Researcher: The target is a type II toxin-antitoxin system RelE/ParE family toxin from Gammaproteobacteria.

Target sequence: MTLLYTFHPLADAKQDEIWHYTYQQWGMQQADKYIDGLHAILQTVAENMKHPKVRSLPPEVTTGVFFVHYGKHYVFFRRAAEHLPEHIQVLTILHDNMDIPARVKEDLDALEQDWGDNFIHE

Starting nanobody sequence: ELQLVESGGGLVQAGGSLTVSCAASGFRIRHRNMGWSRQAPGKERELVAYIYVNGTTLYEDTVKGRFTISRDNAKNTLYLQMNSLKPEDTAMYYCARSLGGPDDLQYWGQGTQVTVSG

In silico complex, binder last:
């Protein structure tokens, strides 16, 4: 059984934004290639959460949130709750040039208002 | 703007075949899990077929072996090939983009009617 990944609506919107920006700058082939690679790394980490590129956010920021660096972005995700089919959910995607600690905190706080029983939290 | 436009429906005799299509705009289907659902008169909308970004497919039990979901990433178009059609396949067929699994489908199109006479 292949492990799966999903996108929170925030991350889904970020994926569209990244494709559009990349398309405007470098055209469709580069935009498709960049997002293809995003999906390839997501498939890889969904199949093996112990992959060497997977890092955890410090507990003082939050618990249960992991990230990988891909291309020019940091990709943040969490594991599904035990009562669901095993998968990961991408929470947000942030560009390297952002203030990552501040921006990830901002995004996670907004997501916490919608945090349900479906994902591991703490 | 995100748009999904279903087409190719029509009237077909039982035992016949039909392909419905879904043209996507505003995003690339190669980067999304996609699905086909249907709604018959007086019934709830039900998932018919689903395809993951990696190409893995799922089918509702009553259509498995008869229906095939596929996509043409170059044309940004999703297909449902329906063979050995039965009167109970009569329904409005909808294309959908998913956030995650088969239970999280988003619909933007009007659907295409498939009617199987028997």
């Amino acid at each position: 059984m292949t492990l799966l990944y999903t996108f929170h609506p925030l991350a889904d919107a970020k994926q569209d934004e990244i494709w559009h920006y990349t398309y405007q700058q470098w055209g469709m082939q580069q935009a498709d290639k960049y997002i293809d690679g995003l999906h390839a790394i997501l498939q890889t980490v969904a199949e093996n959460m112990k992959h060497p590129k997977v890092r955890s956010l410090p507990p003082e920021v939050t618990t249960g949130v992991f990230f990988v660096h891909y291309g020019k972005h940091y990709v943040f995700f969490r594991r599904a709750a035990e009562h669901l089919p095993e998968h990961i959910q991408v929470l947000t995607i942030l560009h390297d040039n952002m203030d990552i600690p501040a921006r990830v905190k901002e995004d996670l706080d907004a997501l916490e208002q919608d945090w349900g029983d479906n994902f591991i939290h703490e | 703007e995100l748009q999904l436009v279903e087409s190719g429906g029509g009237l077909v005799q039982a035992g016949g075949s039909l392909t419905v299509s879904c043209a996507a705009s505003g995003f690339r289907i190669r980067h999304r899990n996609m699905g086909w659902s249907r709604q018959a008169p007086g019934k709830e909308r039900e998932l018919v077929a689903y395809i993951y970004v990696n190409g893995t497919t799922l089918y509702e039990d009553t259509v498995k072996g008869r229906f095939t979901i596929s996509r043409d990433n170059a044309k940004n178009t999703l297909y449902l090939q329906m063979n050995s059609l039965k009167p109970e396949d009569t329904a409005m067929y909808y294309c959908a983009r998913s956030l995650g699994g088969p239970d999280d489908l988003q619909y933007w199109g009007q659907g295409t009617q498939v009617t199987v006479s028997g």

Modeller: All structures and binding outcomes here are computed predictions, not measurements.

Researcher: The first step changes the binder's R to M at position 97 and L to F at position 99, both in CDR3. What happens?

Modeller: Predicted affinity falls sharply. In the starting design, our reference, R97 forms salt bridges with target D12 and D16, while L99 rests against D12. Methionine cannot pair with those charges, and phenylalanine adds bulk. The variant has no reliable pose, and the edits' effects cannot be separated.

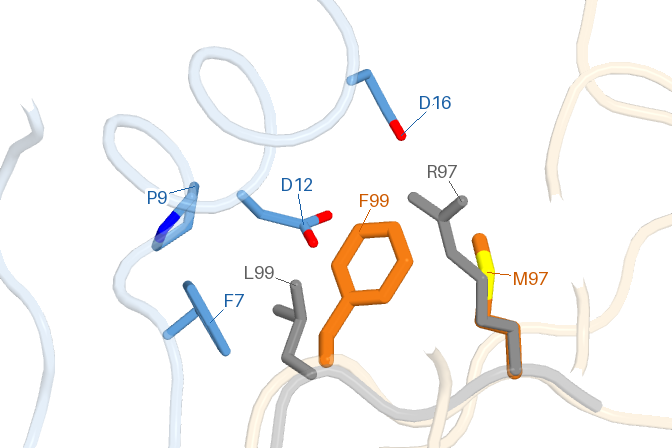
R to M at position 97 and L to F at position 99, overlaid on the reference pose, with old side chains gray, new ones orange and target F7, P9, D12 and D16 blue. Only one of the repeated predictions is pictured each time, with dashes for its possible hydrogen bonds; the text goes by what most predictions agree on, which may be fewer bonds.

Researcher: What about N to D at position 54, in CDR2?

Modeller: Predicted binding is weaker. N54 only grazes target T2 and Q43, whereas D54 hydrogen bonds to T2. That gain does not explain the result, though partly removing water from a charged group may be costly.

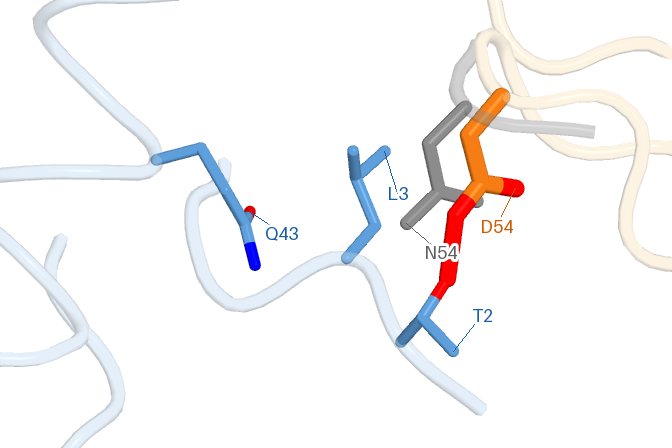
N to D at position 54, with target T2, L3 and Q43.

Researcher: And R to M at position 32, in CDR1, with R to E at position 97?

Modeller: This is expected to be a far weaker binder. Both arginines pair with target D12 and D16, and binder R32 also hydrogen bonds to target Q15. The variant cannot be placed confidently, plausibly because an acidic helix now faces a negative charge where it had positive ones.

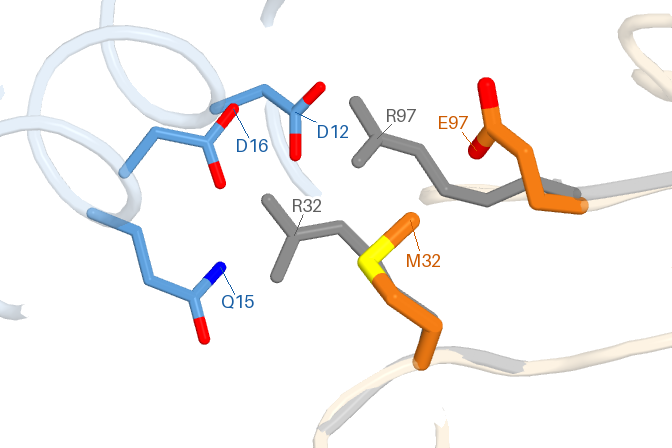
R to M at position 32 and R to E at position 97, overlaid on the reference pose beside target D12, Q15 and D16.

Researcher: Suppose R to E at position 97 comes with G to N at position 101.

Modeller: That underperforms badly in silico. E97 holds no stable contact in place of the bridges to target D12 and D16, and binder R32 loses its hydrogen bond to Q15. N101 merely brushes target L84, P85 and E86, where glycine had no steady partner. Charge repulsion probably contributes.

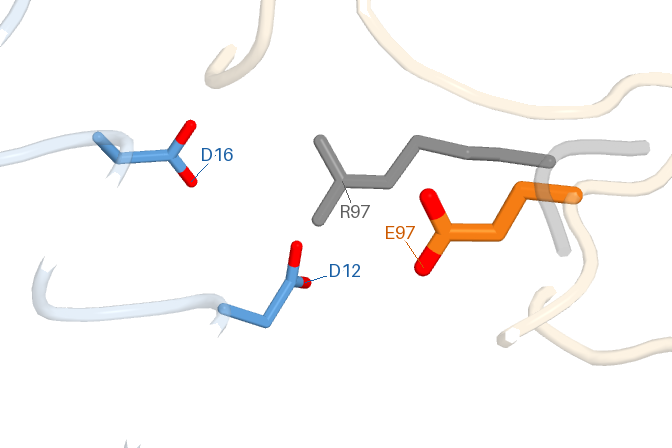
R to E at position 97, with target D12 and D16.

Researcher: How does R to S at both positions 28 and 30 fare?

Modeller: It is predicted to be very damaging. In CDR1, R28 lies against target W19 and M28 and pairs with D32, while R30 touches target D32 and pairs with D36. Serine has neither the reach nor the charge to copy this, and no dependable pose emerges.

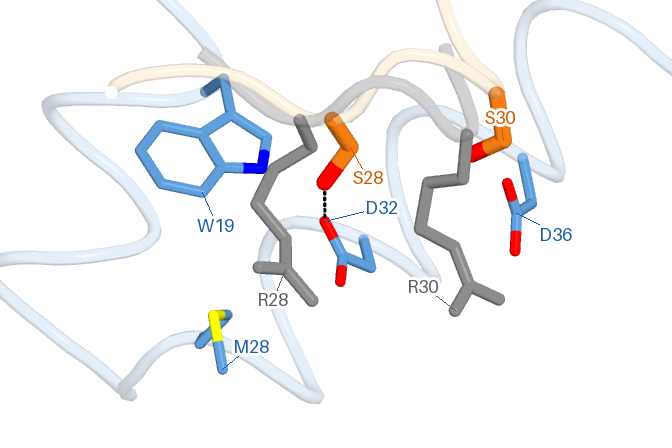
R to S at positions 28 and 30, with target W19, M28, D32 and D36.

Researcher: Next is H to N at position 31 with Y to F at position 52.

Modeller: Predicted binding is much weaker. Binder H31 fits against target D32, I35 and H39, hydrogen bonding to D36 and the D32 backbone. N31 has only packing on I35 and a backbone hydrogen bond to H39. F52 touches target L4 as tyrosine does, so the histidine's loss seems the likelier cause, though it is not isolated.

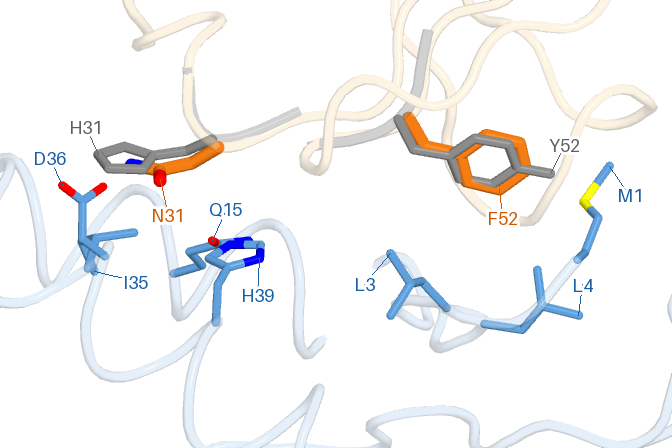
H to N at position 31 and Y to F at position 52, with target residues including L4, I35, D36 and H39.

Researcher: What of R to S at position 28 with N to D at position 54?

Modeller: Predicted affinity falls steeply. The pose is too uncertain to assign new contacts, but serine presumably gives up R28's hold on target W19, M28 and D32. The edit at the peripheral position 54 is unfavorable alone, so both may contribute.

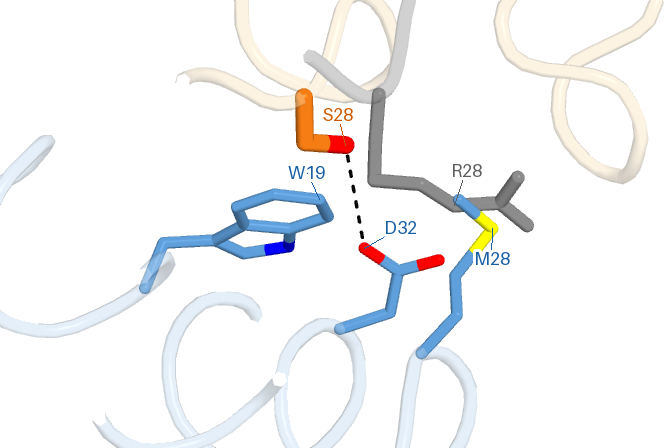
R to S at position 28, with target W19, M28 and D32.

Researcher: And R to P at position 32 with R to N at position 97?

Modeller: The pair is predicted to be severely damaging. It removes the arginines that bridge to target D12 and D16, and leaves no trustworthy pose. Proline also restricts the backbone and might distort CDR1.

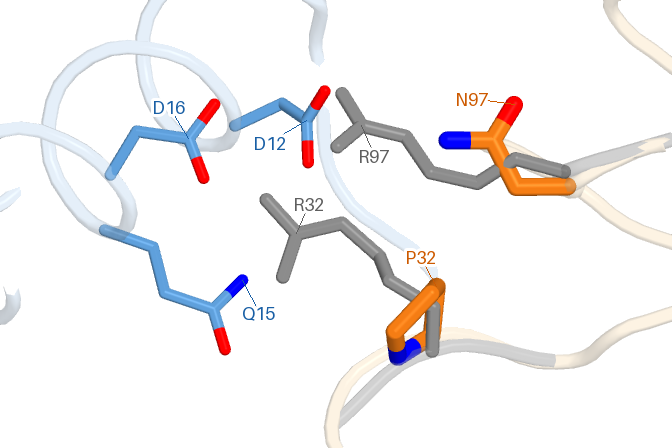
R to P at position 32 and R to N at position 97, overlaid on the reference pose beside target D12, Q15 and D16.

Researcher: What does G to Y at position 26 do?

Modeller: Predicted affinity rises. G26, in CDR1, has no lasting target contact, whereas Y26 lies against target D16 and H20 and makes a backbone hydrogen bond to H20. The aromatic ring appears to extend the interface along that helix. This design becomes the reference.

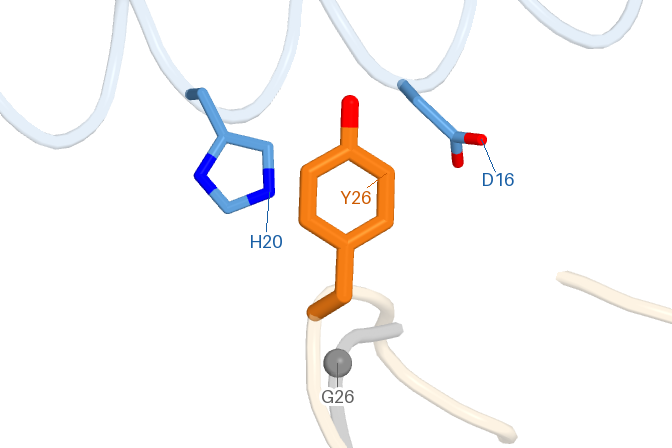
G to Y at position 26, with target D16 and H20.

Researcher: From there, what about R to N at position 97 alone?

Modeller: It is expected to be a weaker binder. Short, neutral N97 finds nothing to replace the salt bridges to target D12 and D16. Binder Y26 also loses its contacts with D16 and H20, suggesting that R97 helps seat CDR1 too.

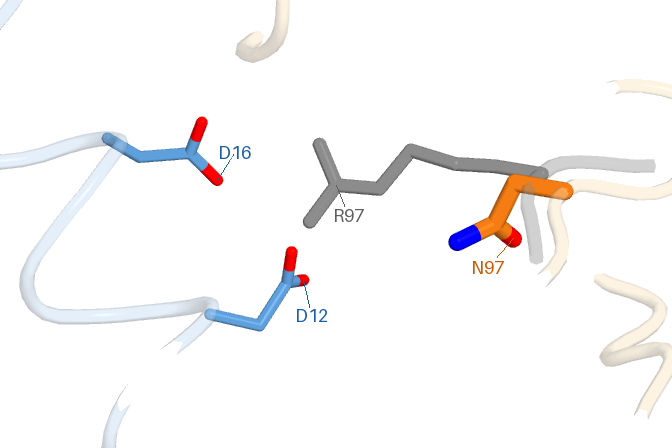
R to N at position 97, with target D12 and D16.

Researcher: The next step is V to I at position 53 with D to E at position 104.

Modeller: It outperforms the reference in silico. V53 touches target L3 in the reference, while the larger I53 meets H39. D104 skims target T6, and E104 has no steady partner here. Binder Y52 gains contact with target M1, but N54 lets go of M1 and L3. Better hydrophobic filling is possible, though these mixed changes single out neither edit. Both carry forward.

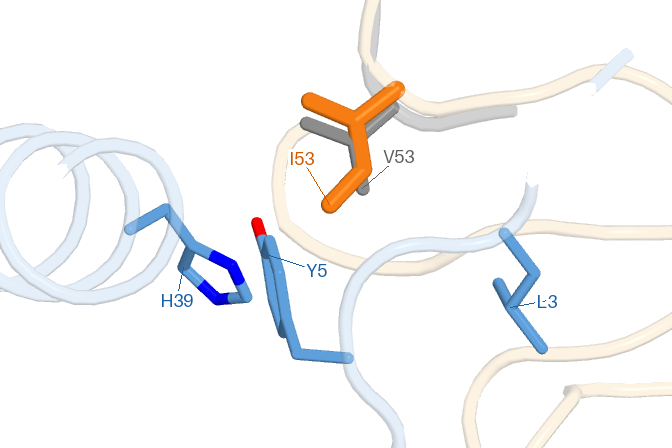
V to I at position 53, with target L3, Y5 and H39.

Researcher: How about T to F at position 56 with R to S at position 97?

Modeller: Predicted binding is far weaker. F56, in CDR2, touches target M1 as threonine does, and binder Y52 and I53 gain packing on T2 and L3. However, S97 loses the bridges to target D12 and D16, and Y26 again disengages. Those losses seem to outweigh the added packing.

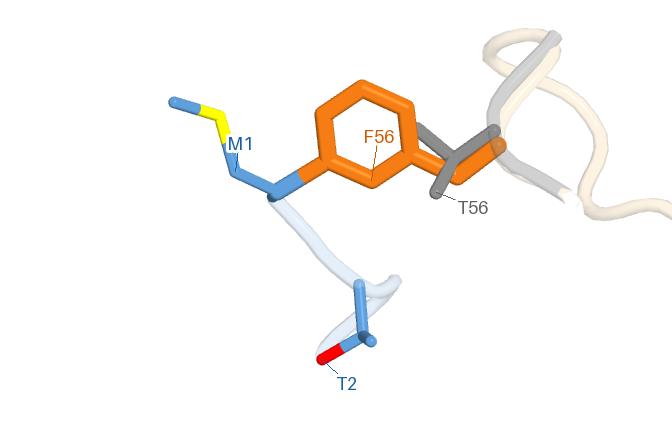
T to F at position 56, with target M1 and T2.

Researcher: And R to N at position 28 with T to S at position 56?

Modeller: This underperforms by a wide margin in silico. N28 touches and hydrogen bonds to target D32, but lacks arginine's salt bridge and its contact with W19. S56 still meets target M1. Binder Y26 loses D16, and H31 loses hydrogen bonds to target D32 and H39, so CDR1 appears to loosen.

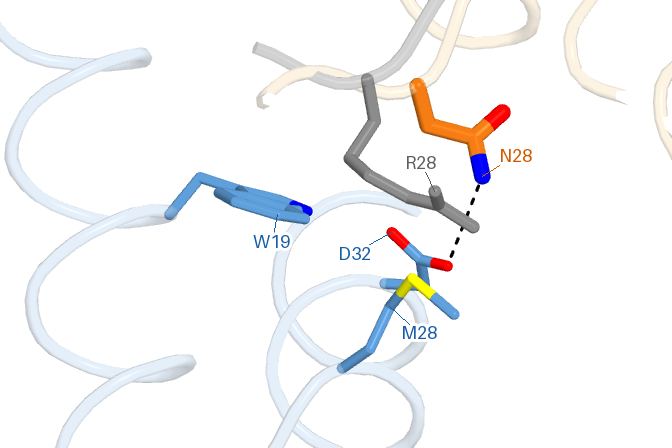
R to N at position 28, with target W19, M28 and D32.

Researcher: What follows from R to N at position 32 with T to L at position 56?

Modeller: A much weaker binder is expected. Binder R32 engages target D12, Q15 and D16 through salt bridges, hydrogen bonds and packing, while T56 rests on M1. No convincing pose remains. Asparagine probably lacks the length and charge to sustain the arginine's network.

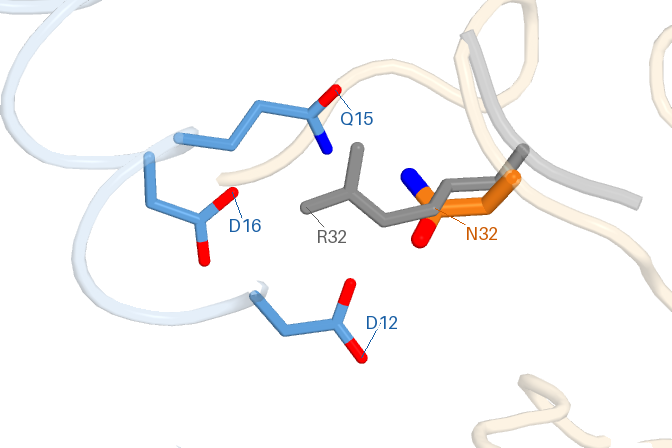
R to N at position 32, with target D12, Q15 and D16.

Researcher: What about R to N at position 28 by itself?

Modeller: Predicted affinity falls a long way. N28 again trades the salt bridge to target D32 for a hydrogen bond and misses W19. The binder shifts, separating Y26 from target D16 and breaking the backbone pairing of L99 with target F7. This edit suffices for a large loss without any change at position 56.

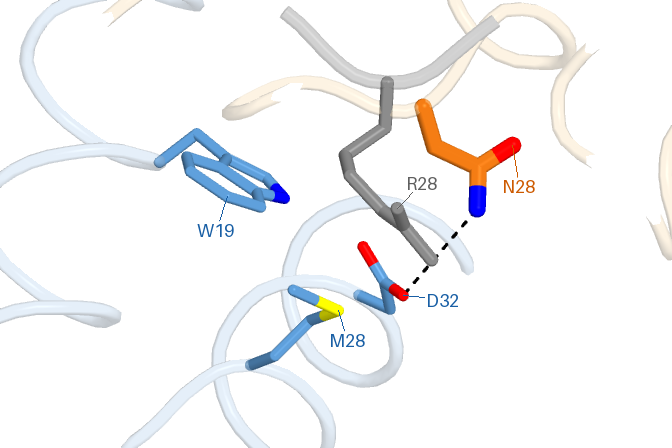
R to N at position 28, with target W19, M28 and D32.

Researcher: Next, T to L at position 56 with G to S at position 101?

Modeller: Predicted binding is stronger. L56 covers target T2 as well as M1, which threonine already touches. Binder Y52 moves from M1 to T2, I53 gains L3, and N54 hydrogen bonds to the M1 backbone. Position 101 stays marginal, grazing target T6 and E86 instead of L3 and T6. A snugger CDR2 may be the reason, but neither edit is isolated. Both enter the reference.

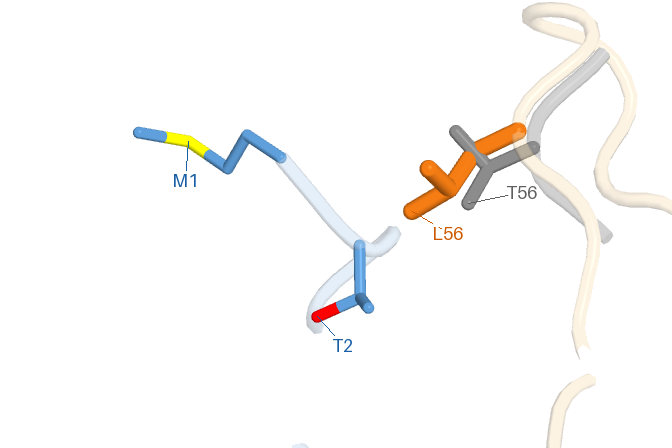
T to L at position 56, with target M1 and T2.

Researcher: And Y to W at position 52 with S to R at position 101?

Modeller: These are predicted to be tolerated, with binding about unchanged. W52 keeps tyrosine's packing on target T2 and L3. R101 reaches target L84 and forms a salt bridge with E86, which serine only brushes. The added contacts bring no evident net benefit, so the reference stays.

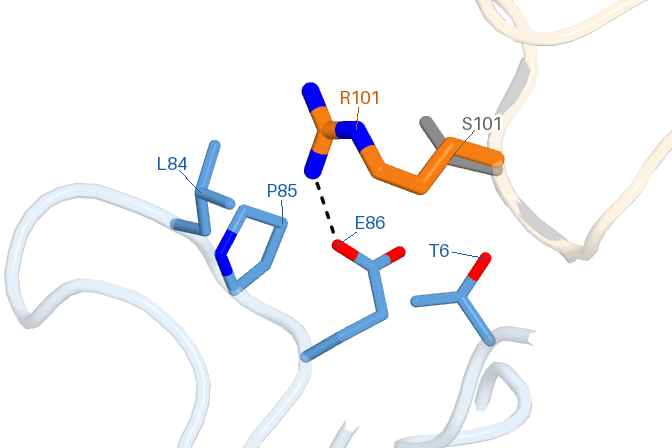
S to R at position 101, with target T6, L84, P85 and E86.

Researcher: What about R to L at position 28 with R to K at position 30?

Modeller: The variant underperforms heavily in silico. L28 touches target D32 but loses the salt bridge and W19. K30 preserves the bridge to target D36 without arginine's packing on D32. The pose moves: binder H31 and I53 gain packing on H39 and Y5, while H31 leaves D32 and Y26 leaves D16. A hydrophobic side chain apparently cannot replace R28, though lysine may share the blame.

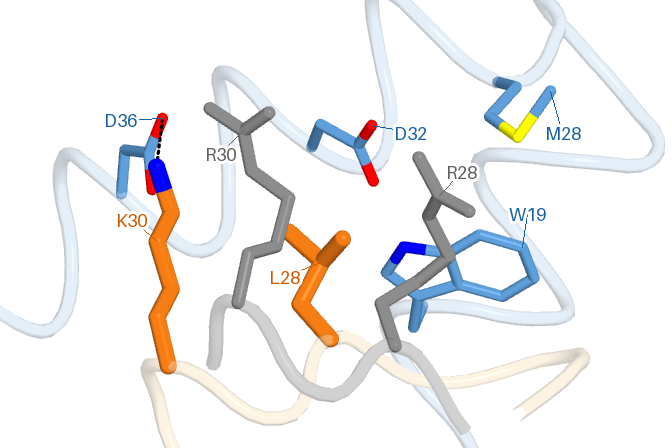
R to L at position 28 and R to K at position 30, with target W19, M28, D32 and D36.

Researcher: And Y to N at position 26 with R to Y at position 97?

Modeller: Together they are predicted to be highly damaging. N26 scarcely reaches target D16 and loses H20. Y97 hydrogen bonds to target D12 in place of the salt bridges, and binder R32 loses hydrogen bonds to Q15 and the D12 backbone. Lost packing and lost charge probably both matter.

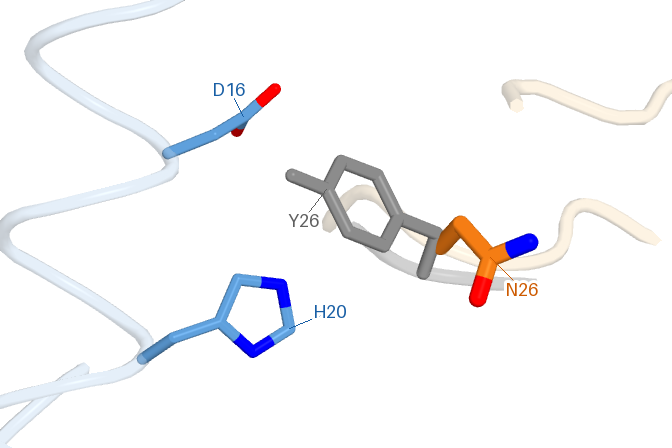
Y to N at position 26, with target D16 and H20.

Researcher: Which design is best overall?

Modeller: The one combining G to Y at position 26, V to I at position 53, T to L at position 56, G to S at position 101 and D to E at position 104. It is expected to be a far stronger binder than the start, and its interface is modelled with confidence.

Final sequence: ELQLVESGGGLVQAGGSLTVSCAASYFRIRHRNMGWSRQAPGKERELVAYIYINGLTLYEDTVKGRFTISRDNAKNTLYLQMNSLKPEDTAMYYCARSLGSPDELQYWGQGTQVTVSG

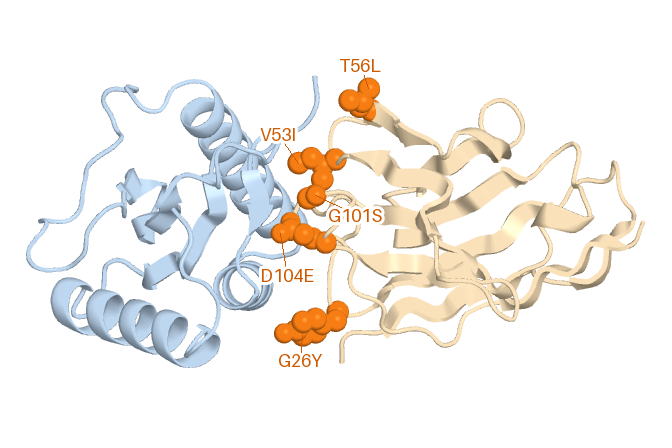
The final complex, with the target pale blue, the binder pale orange and side chains that differ from the start as orange spheres.

Researcher: So what does this target want from a binder?

Modeller: The predictions favor long, positive side chains facing its acidic helices: binder R32 and R97 at target D12 and D16, R28 at D32 and W19, and R30 at D36. Single edits support R28 and R97, while the evidence for R30 and R32 comes from paired edits. So does that for binder H31, which combines packing and hydrogen bonds around target D32, I35, D36 and H39.

Around this core, they favor an aromatic Y26 against target D16 and H20. The best design also sets aromatic or hydrophobic Y52, I53 and L56 against target M1 to L3, with I53 reaching H39. Its L99 pairs backbones with target F7 and rests on P9 and D12, and its E104 hydrogen bonds to T6.

The predictions argue against making the core arginines neutral or acidic, and against aspartate at position 54. An extra hydrogen bond or salt bridge at the rim does not by itself mean stronger predicted binding.